# Nanobody mutations against a Rieske domain protein

The target is a Rieske [2Fe-2S] domain protein, from a family of iron-sulfur electron carriers. The site considered here spans several strands, a little helix and neighbouring loops, including the C-terminal tail.

Target sequence: MTDQPKGELVCKVDEIQLKQALRILIDDYPVAIVKDSMGEIHAIGDTCSHADISLSEGEVEGCAIECWGHGSQFDLRTGEPLQLPAYDPVPVFAVEVRGDEVYVDFTNILNGAEAPNFS

Starting nanobody: QVQLVESGGGLVQAGGSLRLSCAASGFTFRIRKMAWYRQAPGKQRELVAAISSRGGTDYADFVKGRFTISRGNAKNTVYLQMNSLSVEDTAVYYCATPGIRRESGEDLYWGQGTQVTVSS

The predicted pose of the binder on its target:
């Protein structure tokens, strides 16, 4: 067992306010780092699966984020769309919070959704 | 704590070849886009070649098929194979990677550079 965090340090916990998101770019692939209503940190693909729209600009309610385009909602834990028009899930990446630091393992897609091959 | 260390530069005759290497540390190399830039005396630093995490490549027009960028993810190293060199290729060559937070003004990360000198 290693004590080293898996993944890339992307931000501090306090850089993201409740119900807000931070957009980062891995290669040219955008990722949303989202703090949900309970303060839990999630990492998801930033592109709504219905339209080419940034999810980090959307509205967070509970443990879900809503695309501002046509109101598609995605569960932050599973990436599953919770309502139409989105049909396909967005990728969910593994997150590890160590102290005040947020690490994301971009090679570990928890829900198996389509994402760039980082392996 | 991104570190990029270039090597492989030197003096070469026109028409010759060099292979540059850039050893990377302090970040997850295989998921990052990498690039080579160059800067000749009195000129602005310019892109030479870029390679995505998935291996897609892009080259400046002046390269004209003479250079090849590649990456060895197991070795955390990006390479530039330079063939058919001319005196116009004389420059300091820099390895670079974009920051993941560039939308908030973060610059490219740079190595120290390696000198390439092409003699006629």

All structures here are computed, and every verdict on binding comes from a prediction, not a measurement. Numbering is sequential along each chain, without an antibody scheme. Each mutant is built on and compared with the parent, the best nanobody so far.

## The CDR1 and CDR3 loops

Q: The starting nanobody has no reliable pose, so its contacts are unknown. What does Ile31→Phe in CDR1 do?

A: By the model, this mutant is less likely to bind. It has no reliable pose either, so contacts cannot explain the loss.

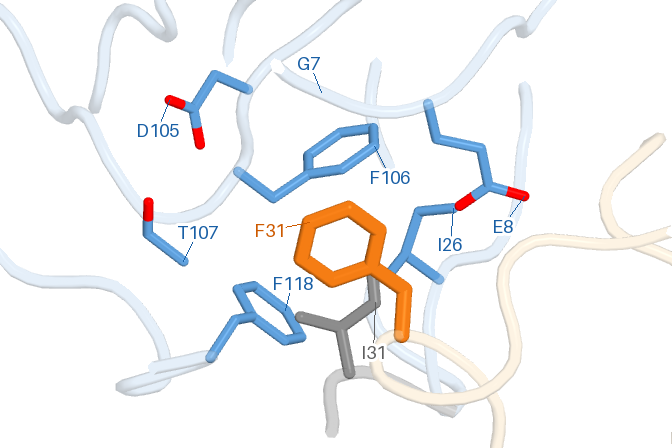
Ile31→Phe, with the old side chain gray, the new one orange and target residues, including Phe106 and Phe118, blue. Only one of the repeated predictions is pictured each time, with dashes for its possible hydrogen bonds; only those that persist from model to model count as bonds in the text.

Q: Ser104 in CDR3 likewise has no known partner. How does Ser104→Pro fare?

A: The model finds it far more likely to bind, and it becomes the parent. The nanobody now takes a definite pose, in which Pro104 only grazes target Leu25. Proline restricts the backbone, so it may help by shaping the loop.

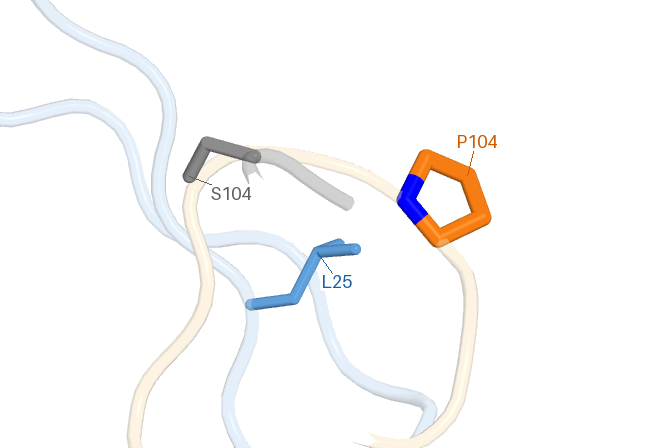
Ser104→Pro beside target Leu25, with the two binders overlaid.

Q: Binder Phe27 brushes target Glu8, and binder Pro98 brushes target Asp27. What follows from Phe27→Trp/Pro98→Asn?

A: Predicted binding becomes far less likely, and the pose turns uncertain. Either original residue may support its loop's shape, but the two effects cannot be separated.

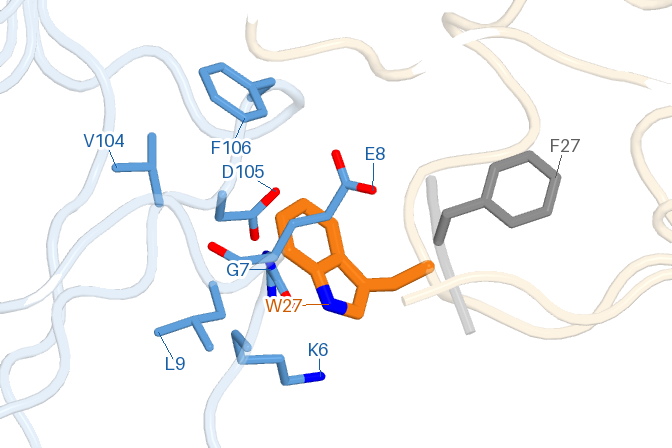
Phe27→Trp, laid onto the parent's pose near target Glu8 and Phe106.

Q: Binder Gly99 lightly touches target Leu25. Binder Arg101 lies against that leucine, pairs with it backbone to backbone, and hydrogen-bonds to the backbone of target Asp27. What about Gly99→Leu/Arg101→Tyr?

A: This mutant is far less likely to bind, by the model, and cannot be placed reliably. Either mutation could disturb the pairing with the target strand.

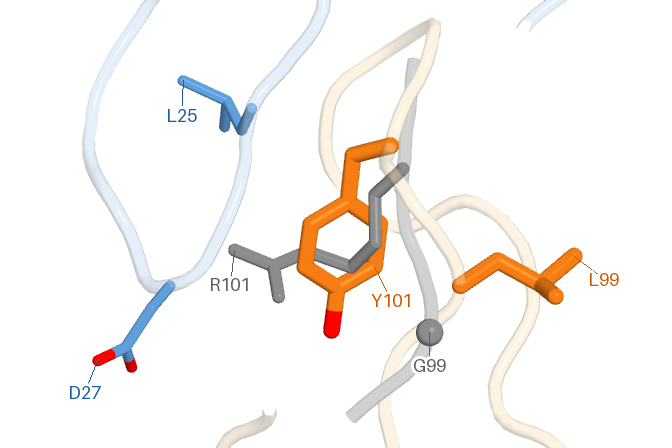
Gly99→Leu/Arg101→Tyr beside target Leu25 and Asp27.

## CDR1 and the aromatic patch

Q: Binder Arg30 rests on target Thr107, and binder Ile31 on target Phe106 and Phe118. What does Arg30→Ser/Ile31→Phe do?

A: The model makes binding far less likely. Ser30 has no steady partner, while Phe31 keeps both phenylalanines and adds target Thr107 and Pro116. Some contacts appear elsewhere, but hydrogen bonds vanish from binder Ser53 to target Ser119 and from binder Arg102 to target Val10. The nanobody may sit differently, though neither mutation can take the blame alone.

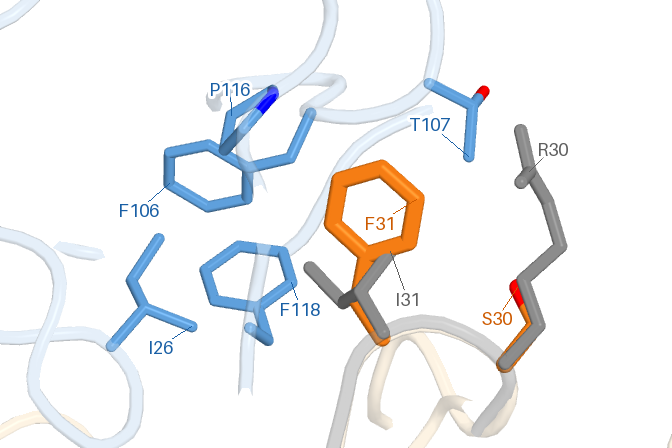
Arg30→Ser/Ile31→Phe near target Phe106, Thr107, Pro116 and Phe118.

## The target strand and its acidic neighbours

Q: Binder Ile100 nestles against target Glu8, Ile24 and Ile26. What is the effect of Ile100→Lys?

A: Binding is far less likely in the model, with no dependable pose. A charged amine is probably costly beside two isoleucines, even with a glutamate nearby.

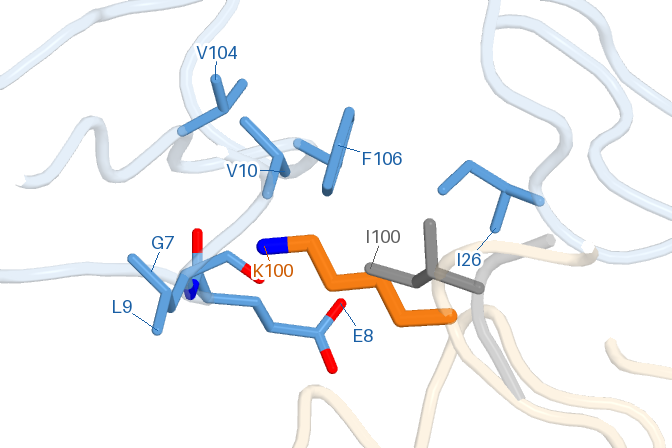
Ile100→Lys, laid onto the parent's pose near target Glu8, Val10 and Ile26.

Q: Binder Arg101 holds target Leu25 and the Asp27 backbone. How does Arg101→Lys compare?

A: The model rates it less likely to bind. Lys101 keeps the Leu25 contacts but loses the bond to Asp27, and binder Ser53 loses its backbone hydrogen bond to target Ser119. Charge alone seems unable to replace arginine's reach and hydrogen-bonding geometry.

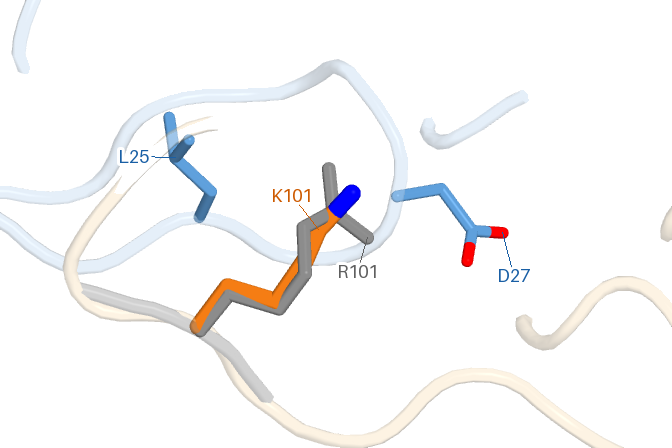
Arg101→Lys beside target Leu25 and Asp27.

Q: Binder Lys33 hydrogen-bonds through its backbone to target Asp27. What happens with Lys33→Glu?

A: The mutant is predicted to be far less likely to bind and has no clear pose. Glutamate could offer the same backbone bond, so repulsion from Asp27 is a plausible cause.

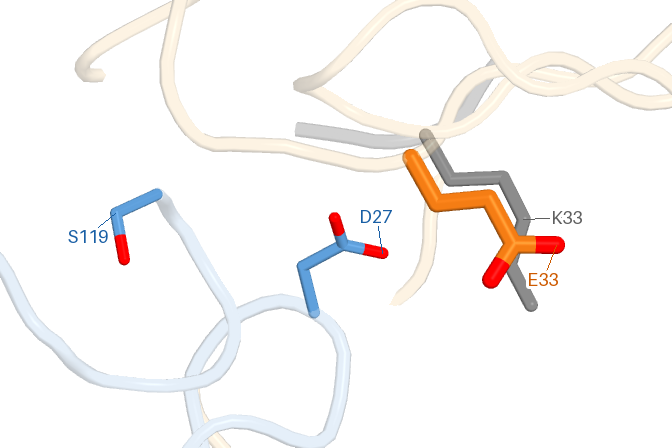
Lys33→Glu near target Asp27 and Ser119.

Q: Binder Ile100 contacts target Glu8, Ile24 and Ile26, while binder Pro104 skims target Leu25. What comes of Ile100→Thr/Pro104→Ser?

A: By the model, binding is far less likely, and the pose is unresolved. Undoing the helpful proline may be enough to explain this, although threonine also offers less hydrophobic surface.

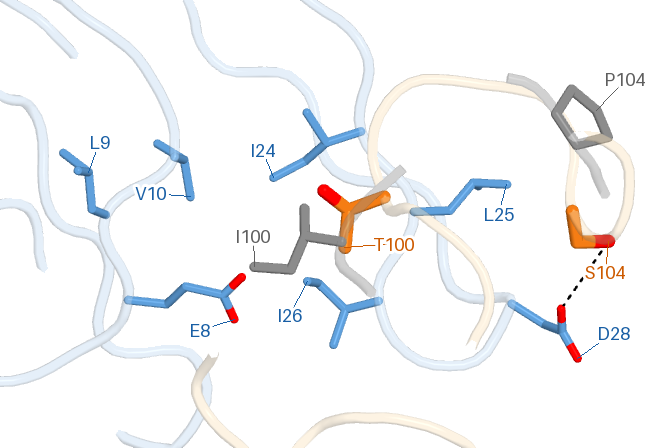
Ile100→Thr/Pro104→Ser near target Glu8, Ile24, Leu25 and Ile26.

Q: What does Arg101→Ile do where the arginine meets target Leu25 and Asp27?

A: It leaves the nanobody far less likely to bind, according to the model, with no settled placement. Isoleucine's side chain cannot hydrogen-bond, and its branching close to the backbone may fit poorly here.

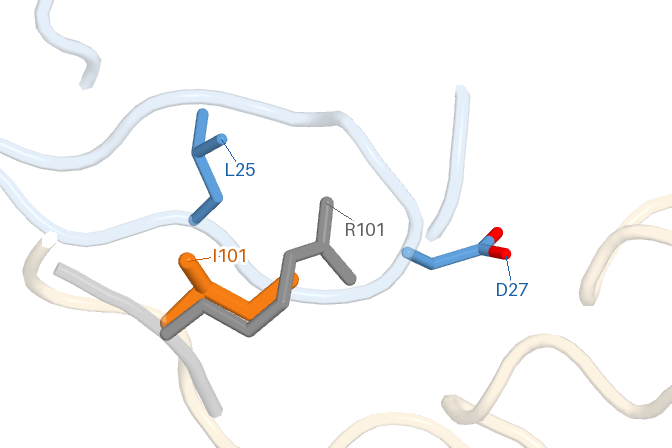
Arg101→Ile beside target Leu25 and Asp27.

Q: Binder Arg102 forms a salt bridge with target Glu15, hydrogen-bonds to the target's Val10 backbone and leans on its Leu22. How does Arg102→Tyr fare?

A: The model judges it far less likely to bind and gives no trustworthy pose. Tyrosine cannot form the salt bridge, which probably helps anchor CDR3.

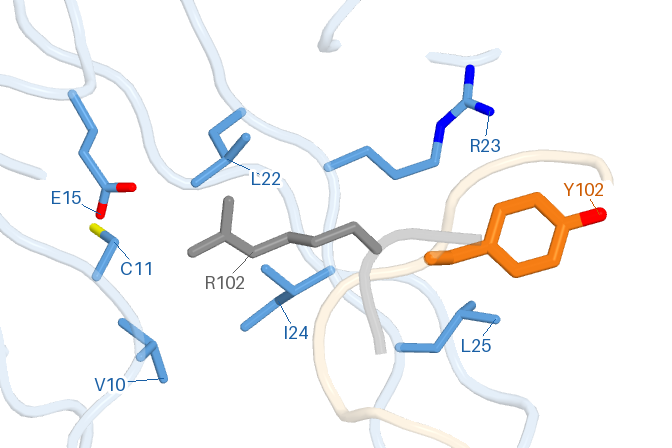
Arg102→Tyr near target Val10, Glu15 and Leu22.

## CDR1 beside the target's N-terminal segment

Q: Binder Thr28 hydrogen-bonds through its backbone to target Glu8. What follows from Thr28→Gln?

A: This mutant is more likely to bind, by the model, and becomes the parent. Gln28 keeps that bond, packs against Glu8, and hydrogen-bonds to target Asp105 and the Phe106 backbone. Its longer amide side chain probably reaches partners that threonine cannot. Elsewhere, binder Ser52 now meets target Ser119, and binder Arg54 bonds to the backbone of target Ala115.

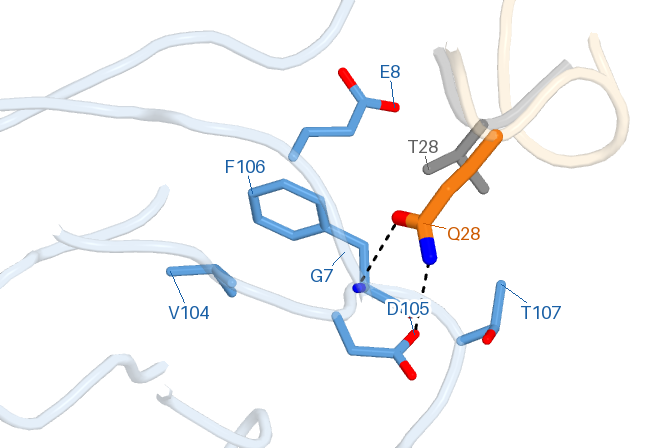
Thr28→Gln near target Glu8, Asp105 and Phe106.

## CDR3 along the strand

Q: Binder Pro98 just reaches target Asp27, and binder Arg102 engages target Val10, Glu15 and Leu22. What about Pro98→His/Arg102→Tyr?

A: Modelled binding is far less likely, and no firm pose emerges. The tyrosine alone does similar damage in the previous parent, so the histidine's share is unknown.

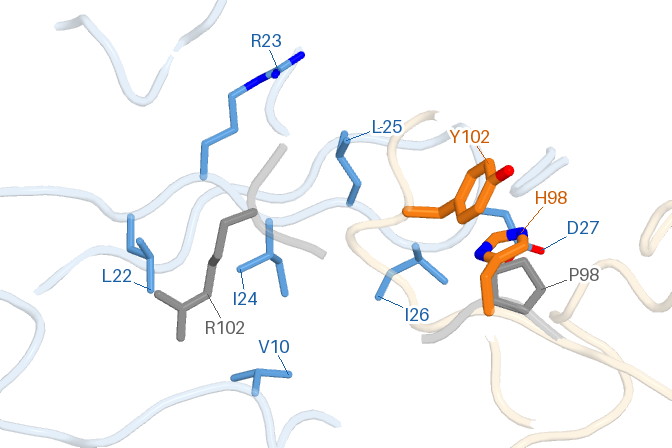
Pro98→His/Arg102→Tyr, laid onto the parent's pose near target Val10, Leu22 and Asp27.

Q: Binder Arg101 still contacts target Leu25 and the Asp27 backbone. What does Arg101→Tyr do alone?

A: The model considers it less likely to bind. Tyr101 keeps the Leu25 contacts but trades Asp27 for hydrogen bonds to target Asp28. Binder Arg32 loses its salt bridge to target Asp27 and settles against target Ile26, while CDR2 loses some contact with target Ser119. These losses appear to outweigh the new bonds.

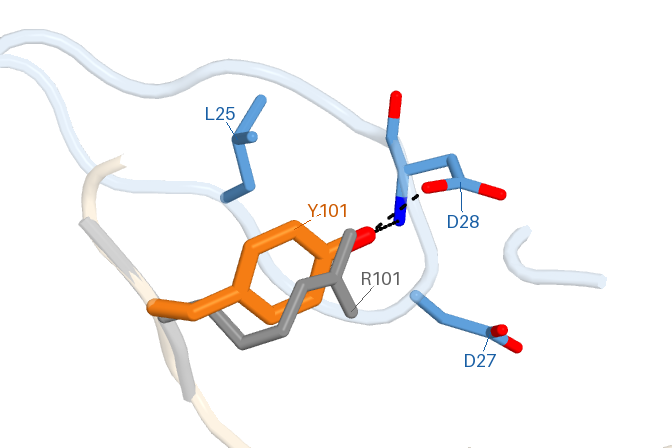
Arg101→Tyr beside target Leu25, Asp27 and Asp28.

Q: How does Arg102→Met fare where the arginine links target Val10, Glu15 and Leu22?

A: It is far less likely to bind, the model predicts. Met102 lies instead on target Arg23, Ile24 and Leu25. Some new contacts form elsewhere, but binder Arg32 and Lys33 lose their bonds to target Asp27. Without the charged anchor, the interface seems to shift.

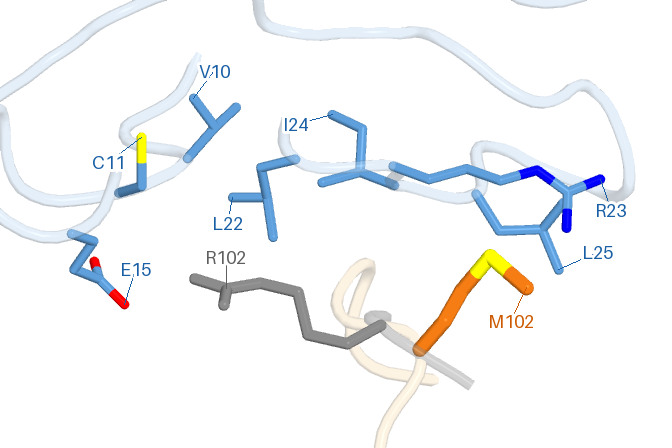
Arg102→Met near target Glu15, Arg23, Ile24 and Leu25.

## CDR1 and neighbouring CDR3

Q: Binder Arg32 forms salt bridges with target Glu8 and Asp27. What is the effect of Arg32→Asp?

A: By the model, the mutant is far less likely to bind, and its placement is uncertain. An acid between two acids probably turns attraction into repulsion.

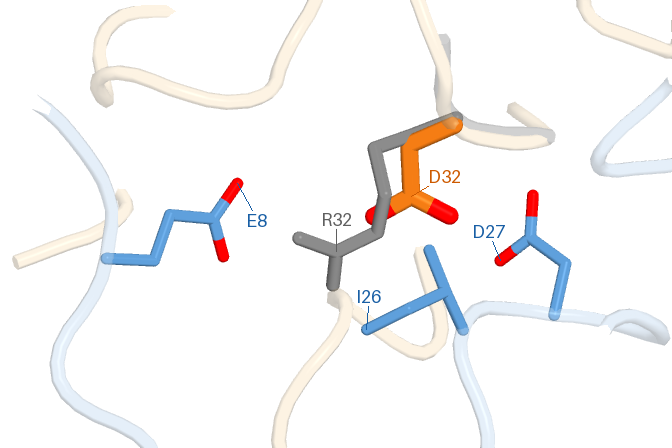
Arg32→Asp, laid onto the parent's pose near target Glu8, Ile26 and Asp27.

Q: Binder Arg30 rests on target Thr107, and binder Gly99 grazes target Leu25. What happens with Arg30→Gln/Gly99→Lys?

A: Binding becomes more likely in the model, and both mutations are kept. Gln30 still rests on Thr107 and Lys99 only brushes Leu25, so the contacts neither explain the gain nor assign it to one mutation.

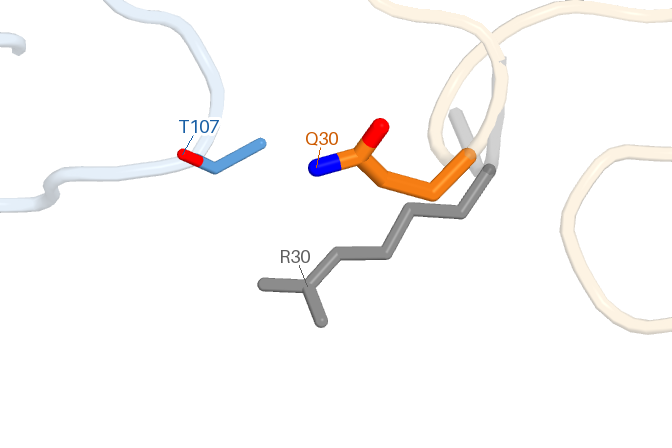
Arg30→Gln beside target Thr107.

## The whole interface

The best design of the series carries Thr28→Gln/Arg30→Gln/Gly99→Lys/Ser104→Pro. By the model, it is far more likely to bind than the start, and its interface is confidently predicted.

Final nanobody: QVQLVESGGGLVQAGGSLRLSCAASGFQFQIRKMAWYRQAPGKQRELVAAISSRGGTDYADFVKGRFTISRGNAKNTVYLQMNSLSVEDTAVYYCATPKIRREPGEDLYWGQGTQVTVSS

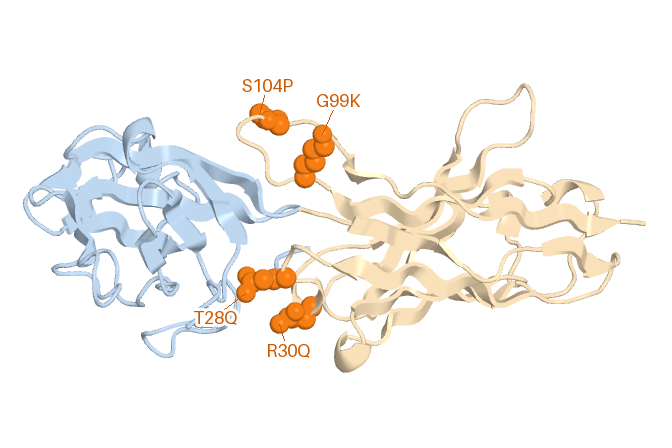
The final complex, with the target pale blue, the binder pale orange and side chains that differ from the start as orange spheres.

In CDR3, the predictions favor hydrophobic Ile100 against target Ile24 and Ile26, Arg101 paired with target Leu25 and reaching the Asp27 backbone, and Arg102 bridging to target Glu15. They also favor Pro104, probably for loop shape.

In CDR1, they favor a long polar Gln28 reaching target Asp105, aliphatic Ile31 on target Phe106 and Phe118, and positive Arg32 between target Glu8 and Asp27. CDR2 holds the target's tail through polar Ser52, Ser53 and Arg54, none of which is varied here. Binder Gln30 and Lys99 are supported only as a pair.

The predictions argue against acids at binder positions 32 and 33, lysine at 100, replacing either arginine at 101 and 102, and probably a bulky ring at 31. They also warn against gaining local contacts at the cost of hydrogen bonds and salt bridges elsewhere.